Side-chain swaps in a minibinder against (S)-2-haloacid dehalogenase

The target was an alphaproteobacterial (S)-2-haloacid dehalogenase, possibly one domain of it: MTLNAIAFDAYGTLFDVYSVSSEAEDLMPGKGAKLATIWRDKQIEYTRLRNMCDKYEDFWRVTGDALDYACAALDVELPLSSRDRLLGKYSELSAFPENAAQLQRLKDAGITLSILSNGTPRMLDQAVKASGLSGYFEHVLSVDSVKRFKTAPEAYQMGPDTFDCDASEILFVSSNCWDICGATWFGYRTFWLNRHGLPLERLGVRPHCIGSSMQDAADYALELV

The starting binder was a 63-residue miniprotein: MTLQEMFDKLLKEAYAKYGKKNHEKVYVYVYEKFLEAGVDEYDEELQDIMFALRKQFEEEAAQ

Co-folded model of the target and the binder:
């Protein structure tokens, strides 16, 4: 196995989305967790529907539309400033605490690091800057360039195209098991960062490695060099 | 008129109407006027302008 690069998922993998859920609870006490669940479910669902129906809209618009659905489903009216503030948390995400140290280990080992995400280029740039992870990623790959969300093959093809290598020579790291399934089917070497101890998706495919932290992901990557 | 020029005008109007310290009312005034003028709420330049204003107000409130 030759490791030419690592591609990381963004939200939930590199960037901790807890502040989004926390802000939702502050704005609507007692309903924040339910809102966050519905919002995330619809955000994902809308990416799939727009893919399947050839009705692409970028992830920022999908995120806003999903929030509007979640509010309506809970009979919550958010004032304009509150809605904008809640969406704005995507521009202010923190890195998980271990990320900078582990990304530095990988960079010091000479490994090319990149992001591969459903997020728009603007969303990803803002999150990288706000989280303090500027300078680690040689490439930030957004599905907006191909107008196809994960798990469409076009999304994953960006890795081999960018690094001029086979997908099997790229390690894909994601906290989302469905994303790991899509990447594994496409041909990537995969590490599922199972932060919350969830079961595998029942899709008939397995990640090459499973761990619970970015340290585990970095340890695995360093074994492959 | 560019969005930045429109923002500068709207911010002056909001400050005159509500004062510089009433961040919530100033913010809402500016944003609503953009939307009333037909600017797409997902327009990237509008989003950058409003994000910067929110950050400025958060910093002022923290002092």
């Amino acid at each position: 196995m030759t490791l030419n690069a690592i591609a990381f998922d963004a939200y939930g993998t590199l960037f901790d989305v807890y502040s989004v859920s926390s802000e939702a609870e502050d704005l609507m006490p007692g309903k924040g967790a339910k809102l966050a669940t519905i919002w995330r479910d619809k955000q994902i669902e809308y990416t799939r529907l727009r893919n399947m129906c050839d009705k692409y809209e970028d992830f920022w618009r999908v995120t806003g539309d999903a929030l509007d659905y979640a509010c309506a489903a809970l009979d919550v009216e958010l004032p304009l400033s509150s809605r904008d503030r809640l969406l704005g948390k995507y521009s202010e995400l923190s890195a998980f605490p271990e990320n900078a140290a582990q990304l530095q280990r990988l960079k010091d080992a000479g490994i090319t690091l990149s992001i591969l995400s459903n997020g728009t280029p603007r969303m990803l740039d803002q999150a990288v800057k706000a989280s303090g992870l500027s300078g680690y990623f040689e490439h930030v790959l957004s599905v907006d360039s191909v107008k196809r969300f994960k798990t469409a093959p076009e999304a994953y093809q960006m890795g081999p195209d960018t690094f001029d290598c086979d997908a099997s020579e790229i390690l894909f790291v994601s906290s989302n098991c469905w994303d790991i399934c899509g990447a594994t089917w496409f041909g990537y070497r995969t590490f599922w960062l199972n932060r919350h101890g969830l079961p595998l998706e029942r899709l008939g495919v397995r990640p090459h490695c499973i761990g619970s932290s970015m340290q585990d992901a970095a340890d695995y990557a360093l074994e492959l060099v | 008129m560019t969005l930045q020029e429109m923002f500068d005008k709207l911010l002056k109007e909001a400050y005159a109407k509500y004062g510089k310290k009433n961040h919530e009312k100033v913010y809402v005034y500016v944003y609503e006027k953009f939307l009333e003028a037909g600017v797409d709420e997902y327009d990237e330049e509008l989003q950058d302008i409003m994000f910067a204003l929110r950050k400025q107000f958060e910093e002022e409130a923290a002092q």

The site was mostly helical and rich in charge. The binder's second helix lay against target Leu80, Ser81 and Asp84, the following loop met target Trp60, Arg61, Gly64 and Arg83, and the third helix ran past target Trp60, Glu92 and Arg122. All structures and outcomes described here were computed, and none was measured. Each variant was compared with the baseline, the best design up to that point.

With p.Tyr31Lys, predicted binding was much stronger, and the variant became the baseline. The tyrosine, in the binder's second helix, had rested against target Leu80 and Asp84. Lysine kept the Leu80 contact and formed a salt bridge with Asp84. Pairing that carboxylate probably outweighed the cost of bringing a positive charge near target Arg83.

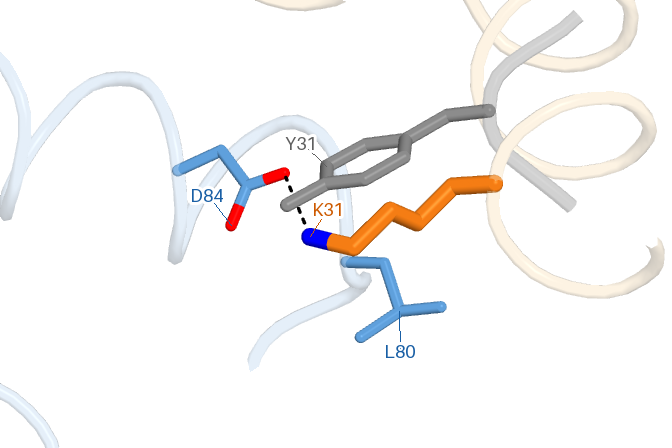
Binder p.Tyr31Lys beside target Leu80 and Asp84, with the old side chain in gray, the new one in orange and target residues in blue. Each close-up shows one of several predicted models, with close polar atoms joined by dashes; the text follows the consensus of the predictions, so the two can differ.

The swap p.Glu24Ala was expected to reduce affinity sharply. Earlier in the same helix, the glutamate had only grazed target Pro79 and Ser81, and the alanine variant could not be placed reliably on the target. Such light contacts did not explain so large an effect.

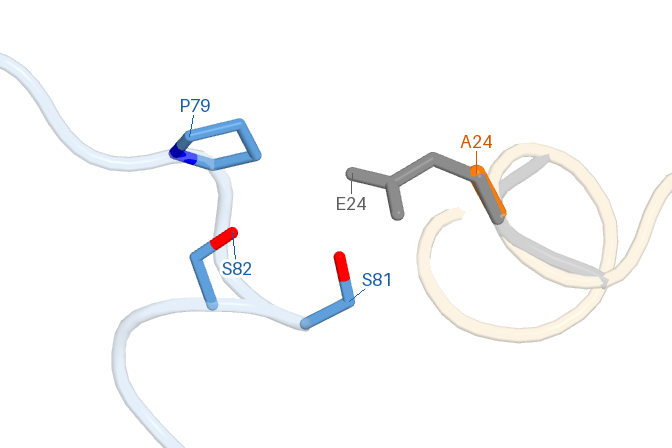
Binder p.Glu24Ala, overlaid on the earlier design's pose, with target Pro79, Ser81 and Ser82.

For p.Glu44Asp, in the third helix, predicted binding was essentially unchanged, and the baseline stayed. Both acids lay against target Arg122, suggesting that the shorter one reached far enough.

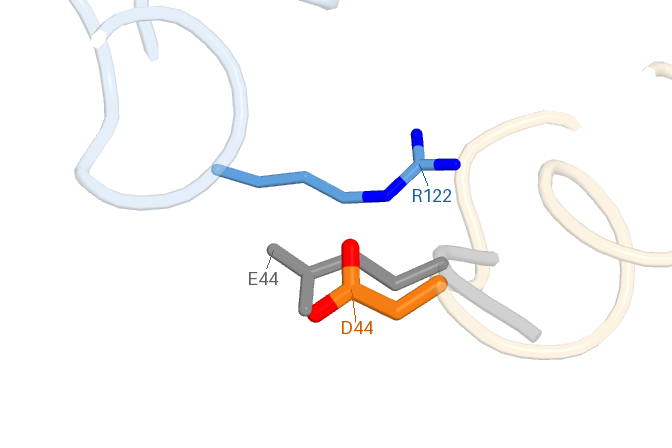
Binder p.Glu44Asp next to target Arg122.

The pair p.Tyr27Phe + p.Glu58Asp was strongly disfavored by the calculation. Binder Tyr27 had packed against target Ser81 and Asp84 and hydrogen-bonded to the latter, while binder Glu58, in the third helix, had just brushed target Arg85. The variant's pose was too uncertain to interpret. Losing the tyrosine hydroxyl was a plausible cause, but the two swaps could not be separated.

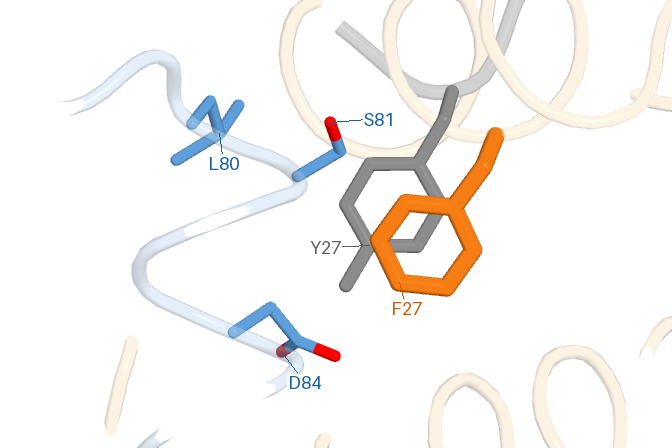
Binder p.Tyr27Phe with target Leu80, Ser81 and Asp84.

Predicted binding was weaker with p.Tyr42Phe. This loop tyrosine had sat against target Trp60, Arg61 and Gly64, with a hydrogen bond to Arg83. Phenylalanine held on to Trp60 and Arg61 but lost the other two partners. Since the residues differ only by a hydroxyl, that group probably both engaged the arginine and helped seat the ring.

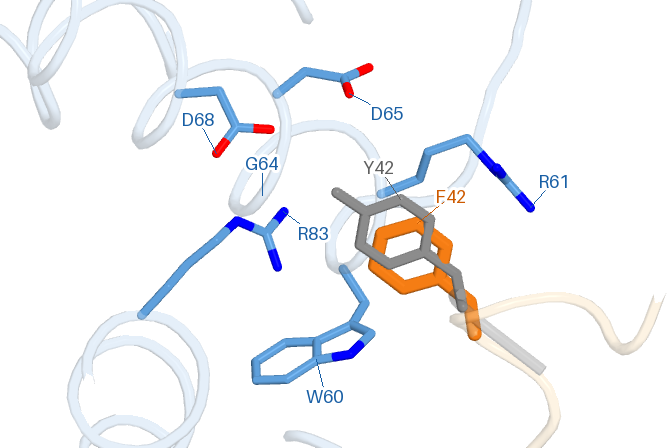
Binder p.Tyr42Phe among target Trp60, Arg61, Gly64, Asp65, Asp68 and Arg83.

Together, p.Gln47Phe + p.Asp48Ser were predicted to be beneficial, and both entered the baseline. In the third helix, Gln47 had touched and hydrogen-bonded to target Trp60; phenylalanine packed against Trp60 and extended to Gly88. Serine gave up the salt bridge from binder Asp48 to target Arg122 and had no consistent partner in this model. Elsewhere, binder Glu24 gained hydrogen bonds to the backbone of target Leu80 and Ser81, while binder Arg54 and Lys55 lost their salt bridges to target Glu92. A ring might well suit the surface between a tryptophan and a glycine, though neither swap could be credited alone.

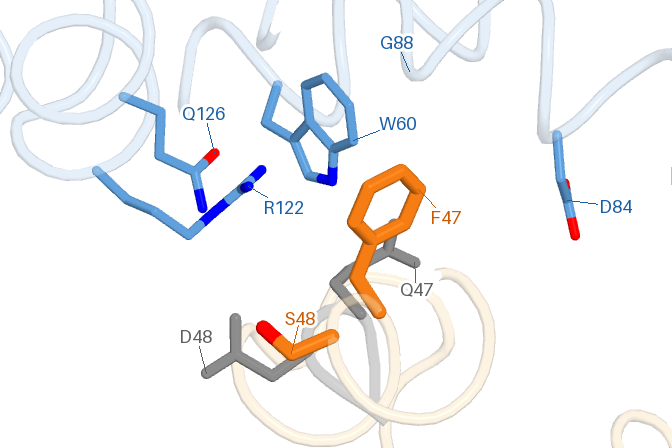
Binder p.Gln47Phe + p.Asp48Ser with target Trp60, Asp84, Gly88, Arg122 and Gln126.

The calculation heavily disfavored p.Tyr27Asn. The tyrosine now spanned target Leu80, Ser81 and Asp84 and still hydrogen-bonded to Asp84, whereas asparagine made no lasting contact. Binder Glu24 also lost its hold on the target backbone. Asparagine was presumably too short to replace either the ring's packing or the hydroxyl's reach.

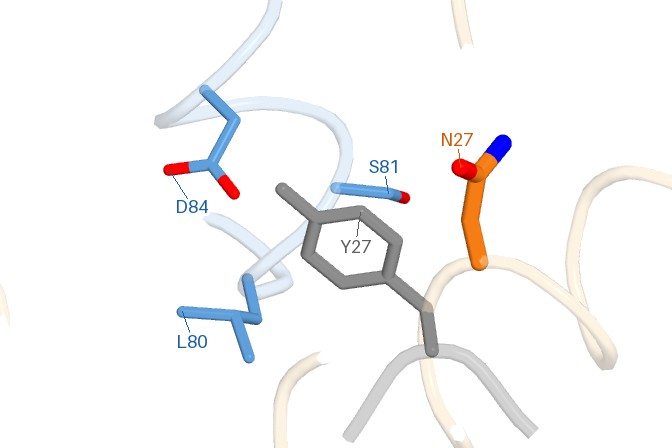
Binder p.Tyr27Asn facing target Leu80, Ser81 and Asp84.

Combining p.Glu41Leu + p.Phe47Met left predicted binding much weaker. Binder Glu41, in the loop, had formed a salt bridge with target Arg83, despite lying near target Asp84. Leucine only skimmed target Asp68 and Arg83. Methionine at binder position 47 kept the contact with target Trp60 but not Gly88. A nonpolar residue among those charges seemed a poor match, although this variant could not apportion the loss.

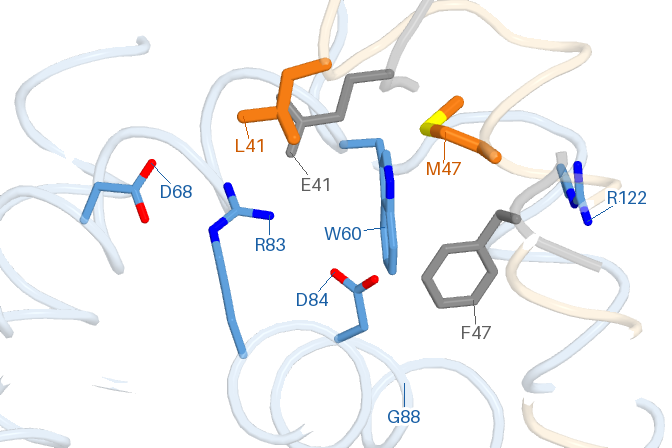
Binder p.Glu41Leu + p.Phe47Met with target Trp60, Asp68, Arg83, Asp84, Gly88 and Arg122.

Tried again on the newer baseline, p.Glu44Asp was predicted to be neutral and was not kept. The aspartate added a salt bridge to its packing against target Arg122, while binder Glu24 lost its backbone hydrogen bonds to the target. These changes may have offset each other, or neither may have mattered much.

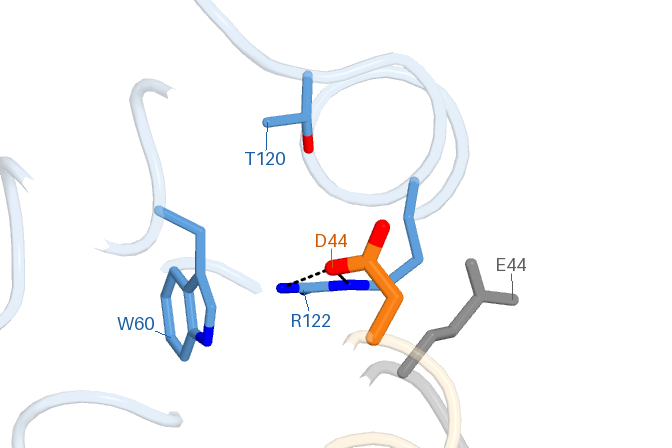
Binder p.Glu44Asp with target Trp60, Thr120 and Arg122.

The charge reversal p.Glu41Arg was expected to reduce affinity greatly. The arginine found a salt bridge with target Asp68, but it replaced the glutamate's attraction to target Arg83 with a like-charge encounter. Together with the leucine variant, this suggested that binder position 41 needed to complement Arg83, and that pairing with a neighboring acid was no substitute.

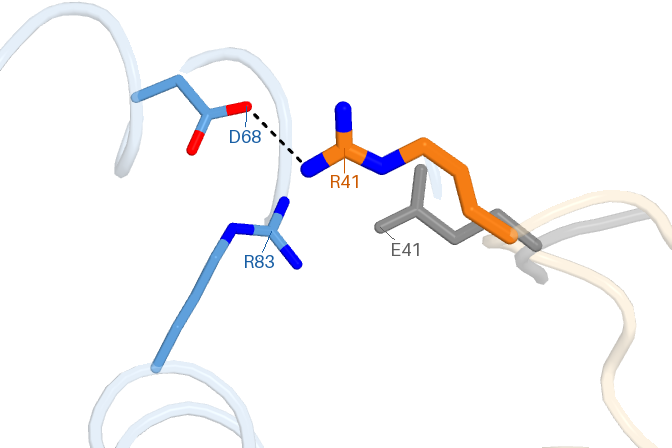
Binder p.Glu41Arg near target Asp68 and Arg83.

With p.Val28Asp + p.Glu44Asp, predicted binding was about the same, so neither swap was carried forward. Val28, in the second helix, had packed against target Leu80. Aspartate kept that contact and hydrogen-bonded to Ser81 and to the backbone of Leu80 and Ser81, while binder Glu24 lost the equivalent bonds. One carboxylate seemed simply to have taken over from another. Binder Asp44 again formed a salt bridge with target Arg122.

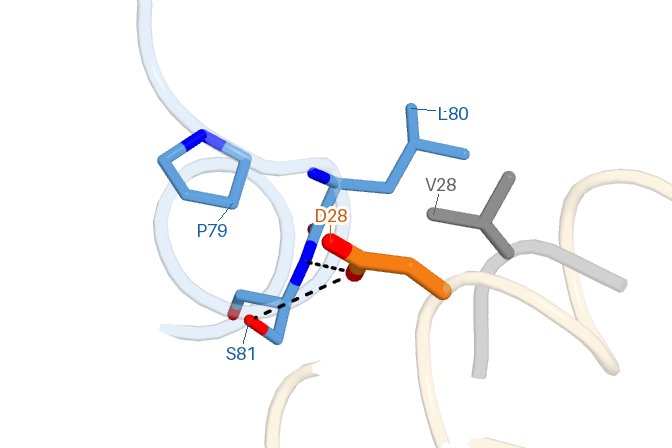
Binder p.Val28Asp with target Pro79, Leu80 and Ser81.

The loop swap p.Asp40Trp was predicted to be highly deleterious. Aspartate had made a salt bridge with target Arg61, and tryptophan merely lay against it. Binder Tyr42 picked up new hydrogen bonds to target Trp60 and Asp68, hinting that the loop had shifted. The lost charge pair, the added bulk or both could have been responsible.

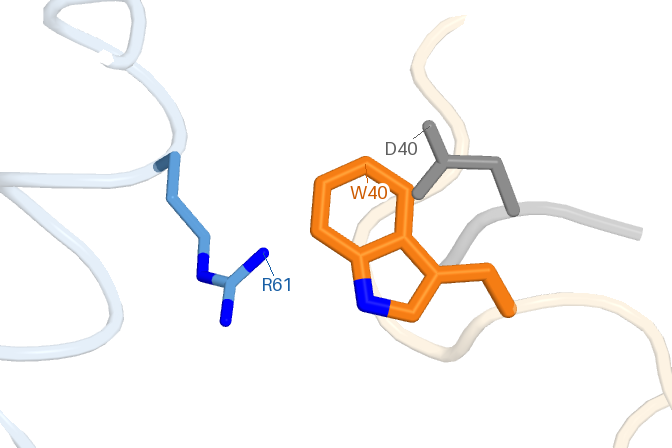
Binder p.Asp40Trp beside target Arg61.

Predicted binding was effectively unchanged by p.Phe51Val, and the baseline was retained. This third-helix phenylalanine had made only glancing contact with target Glu92, and valine had no regular partner. The ring apparently contributed little.

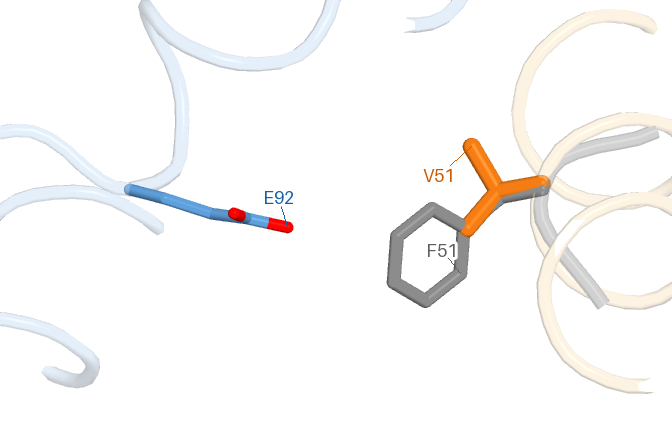
Binder p.Phe51Val near target Glu92.

At the same position, p.Phe51Glu was expected to enhance affinity, and it joined the baseline. In place of the ring's faint contact, the glutamate put a negative charge near target Glu92, which would ordinarily be unfavorable. The contacts did not explain the gain, and the valine result argued that removing the ring was not enough.

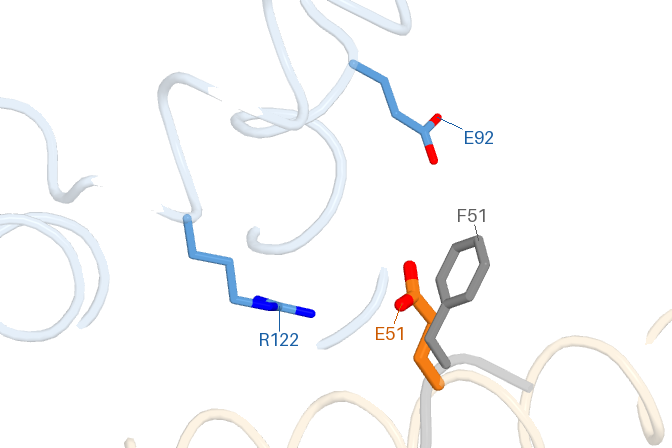
Binder p.Phe51Glu with target Glu92 and Arg122.

On its own, p.Phe47Met was predicted to be neutral and was not adopted. Phenylalanine had by then been covering target Trp60, Asp84, Leu87 and Gly88; methionine retained Trp60 and Leu87. A sizable nonpolar side chain seemed sufficient here, aromatic or not. That pointed to p.Glu41Leu as the likelier culprit in the earlier pair, although the baselines differed.

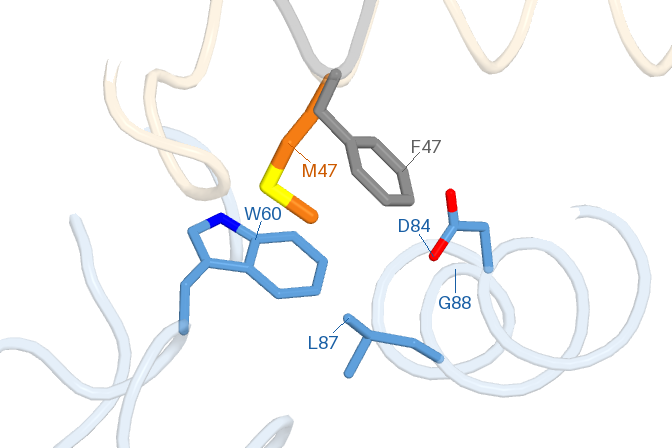
Binder p.Phe47Met with target Trp60, Asp84, Leu87 and Gly88.

The best design overall carried p.Tyr31Lys + p.Gln47Phe + p.Asp48Ser + p.Phe51Glu: MTLQEMFDKLLKEAYAKYGKKNHEKVYVYVKEKFLEAGVDEYDEELFSIMEALRKQFEEEAAQ

Its predicted binding was much stronger than that of the starting design, and its interface was modelled with confidence. In that model, binder Ser48 hydrogen-bonded to target Arg122, binder Arg54 lay against target Ser81, Asp84 and Arg85, and binder Glu58 formed a salt bridge with Arg85.

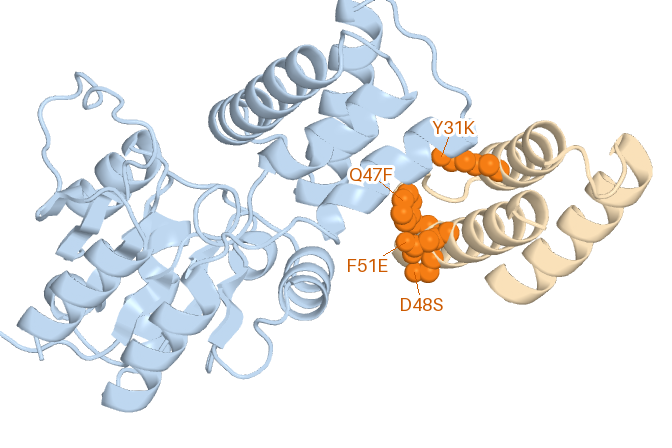
The whole final complex, with the target in pale blue, the binder in pale orange and side chains that differ from the start as orange spheres.

For this target, the predictions favored a binder whose second helix gripped the Leu80 to Asp84 stretch, with glutamate at binder position 24, tyrosine at 27 and lysine at 31, the last two both engaging target Asp84. In the binder's loop, they favored acids at 40 and 41 to meet target Arg61 and Arg83, and tyrosine at 42 to supply both a ring and a hydroxyl. In the third helix, phenylalanine or methionine at 47 suited target Trp60 and Leu87, either acid served at 44, and glutamate was preferred at 51 for reasons that remained unclear. Serine at 48 was supported only alongside Phe47. The changes to avoid, by these calculations, were shrinking binder residues 24 or 27, removing the Tyr42 hydroxyl, and replacing the loop acids with bulky nonpolar residues or, at 41, a positive charge.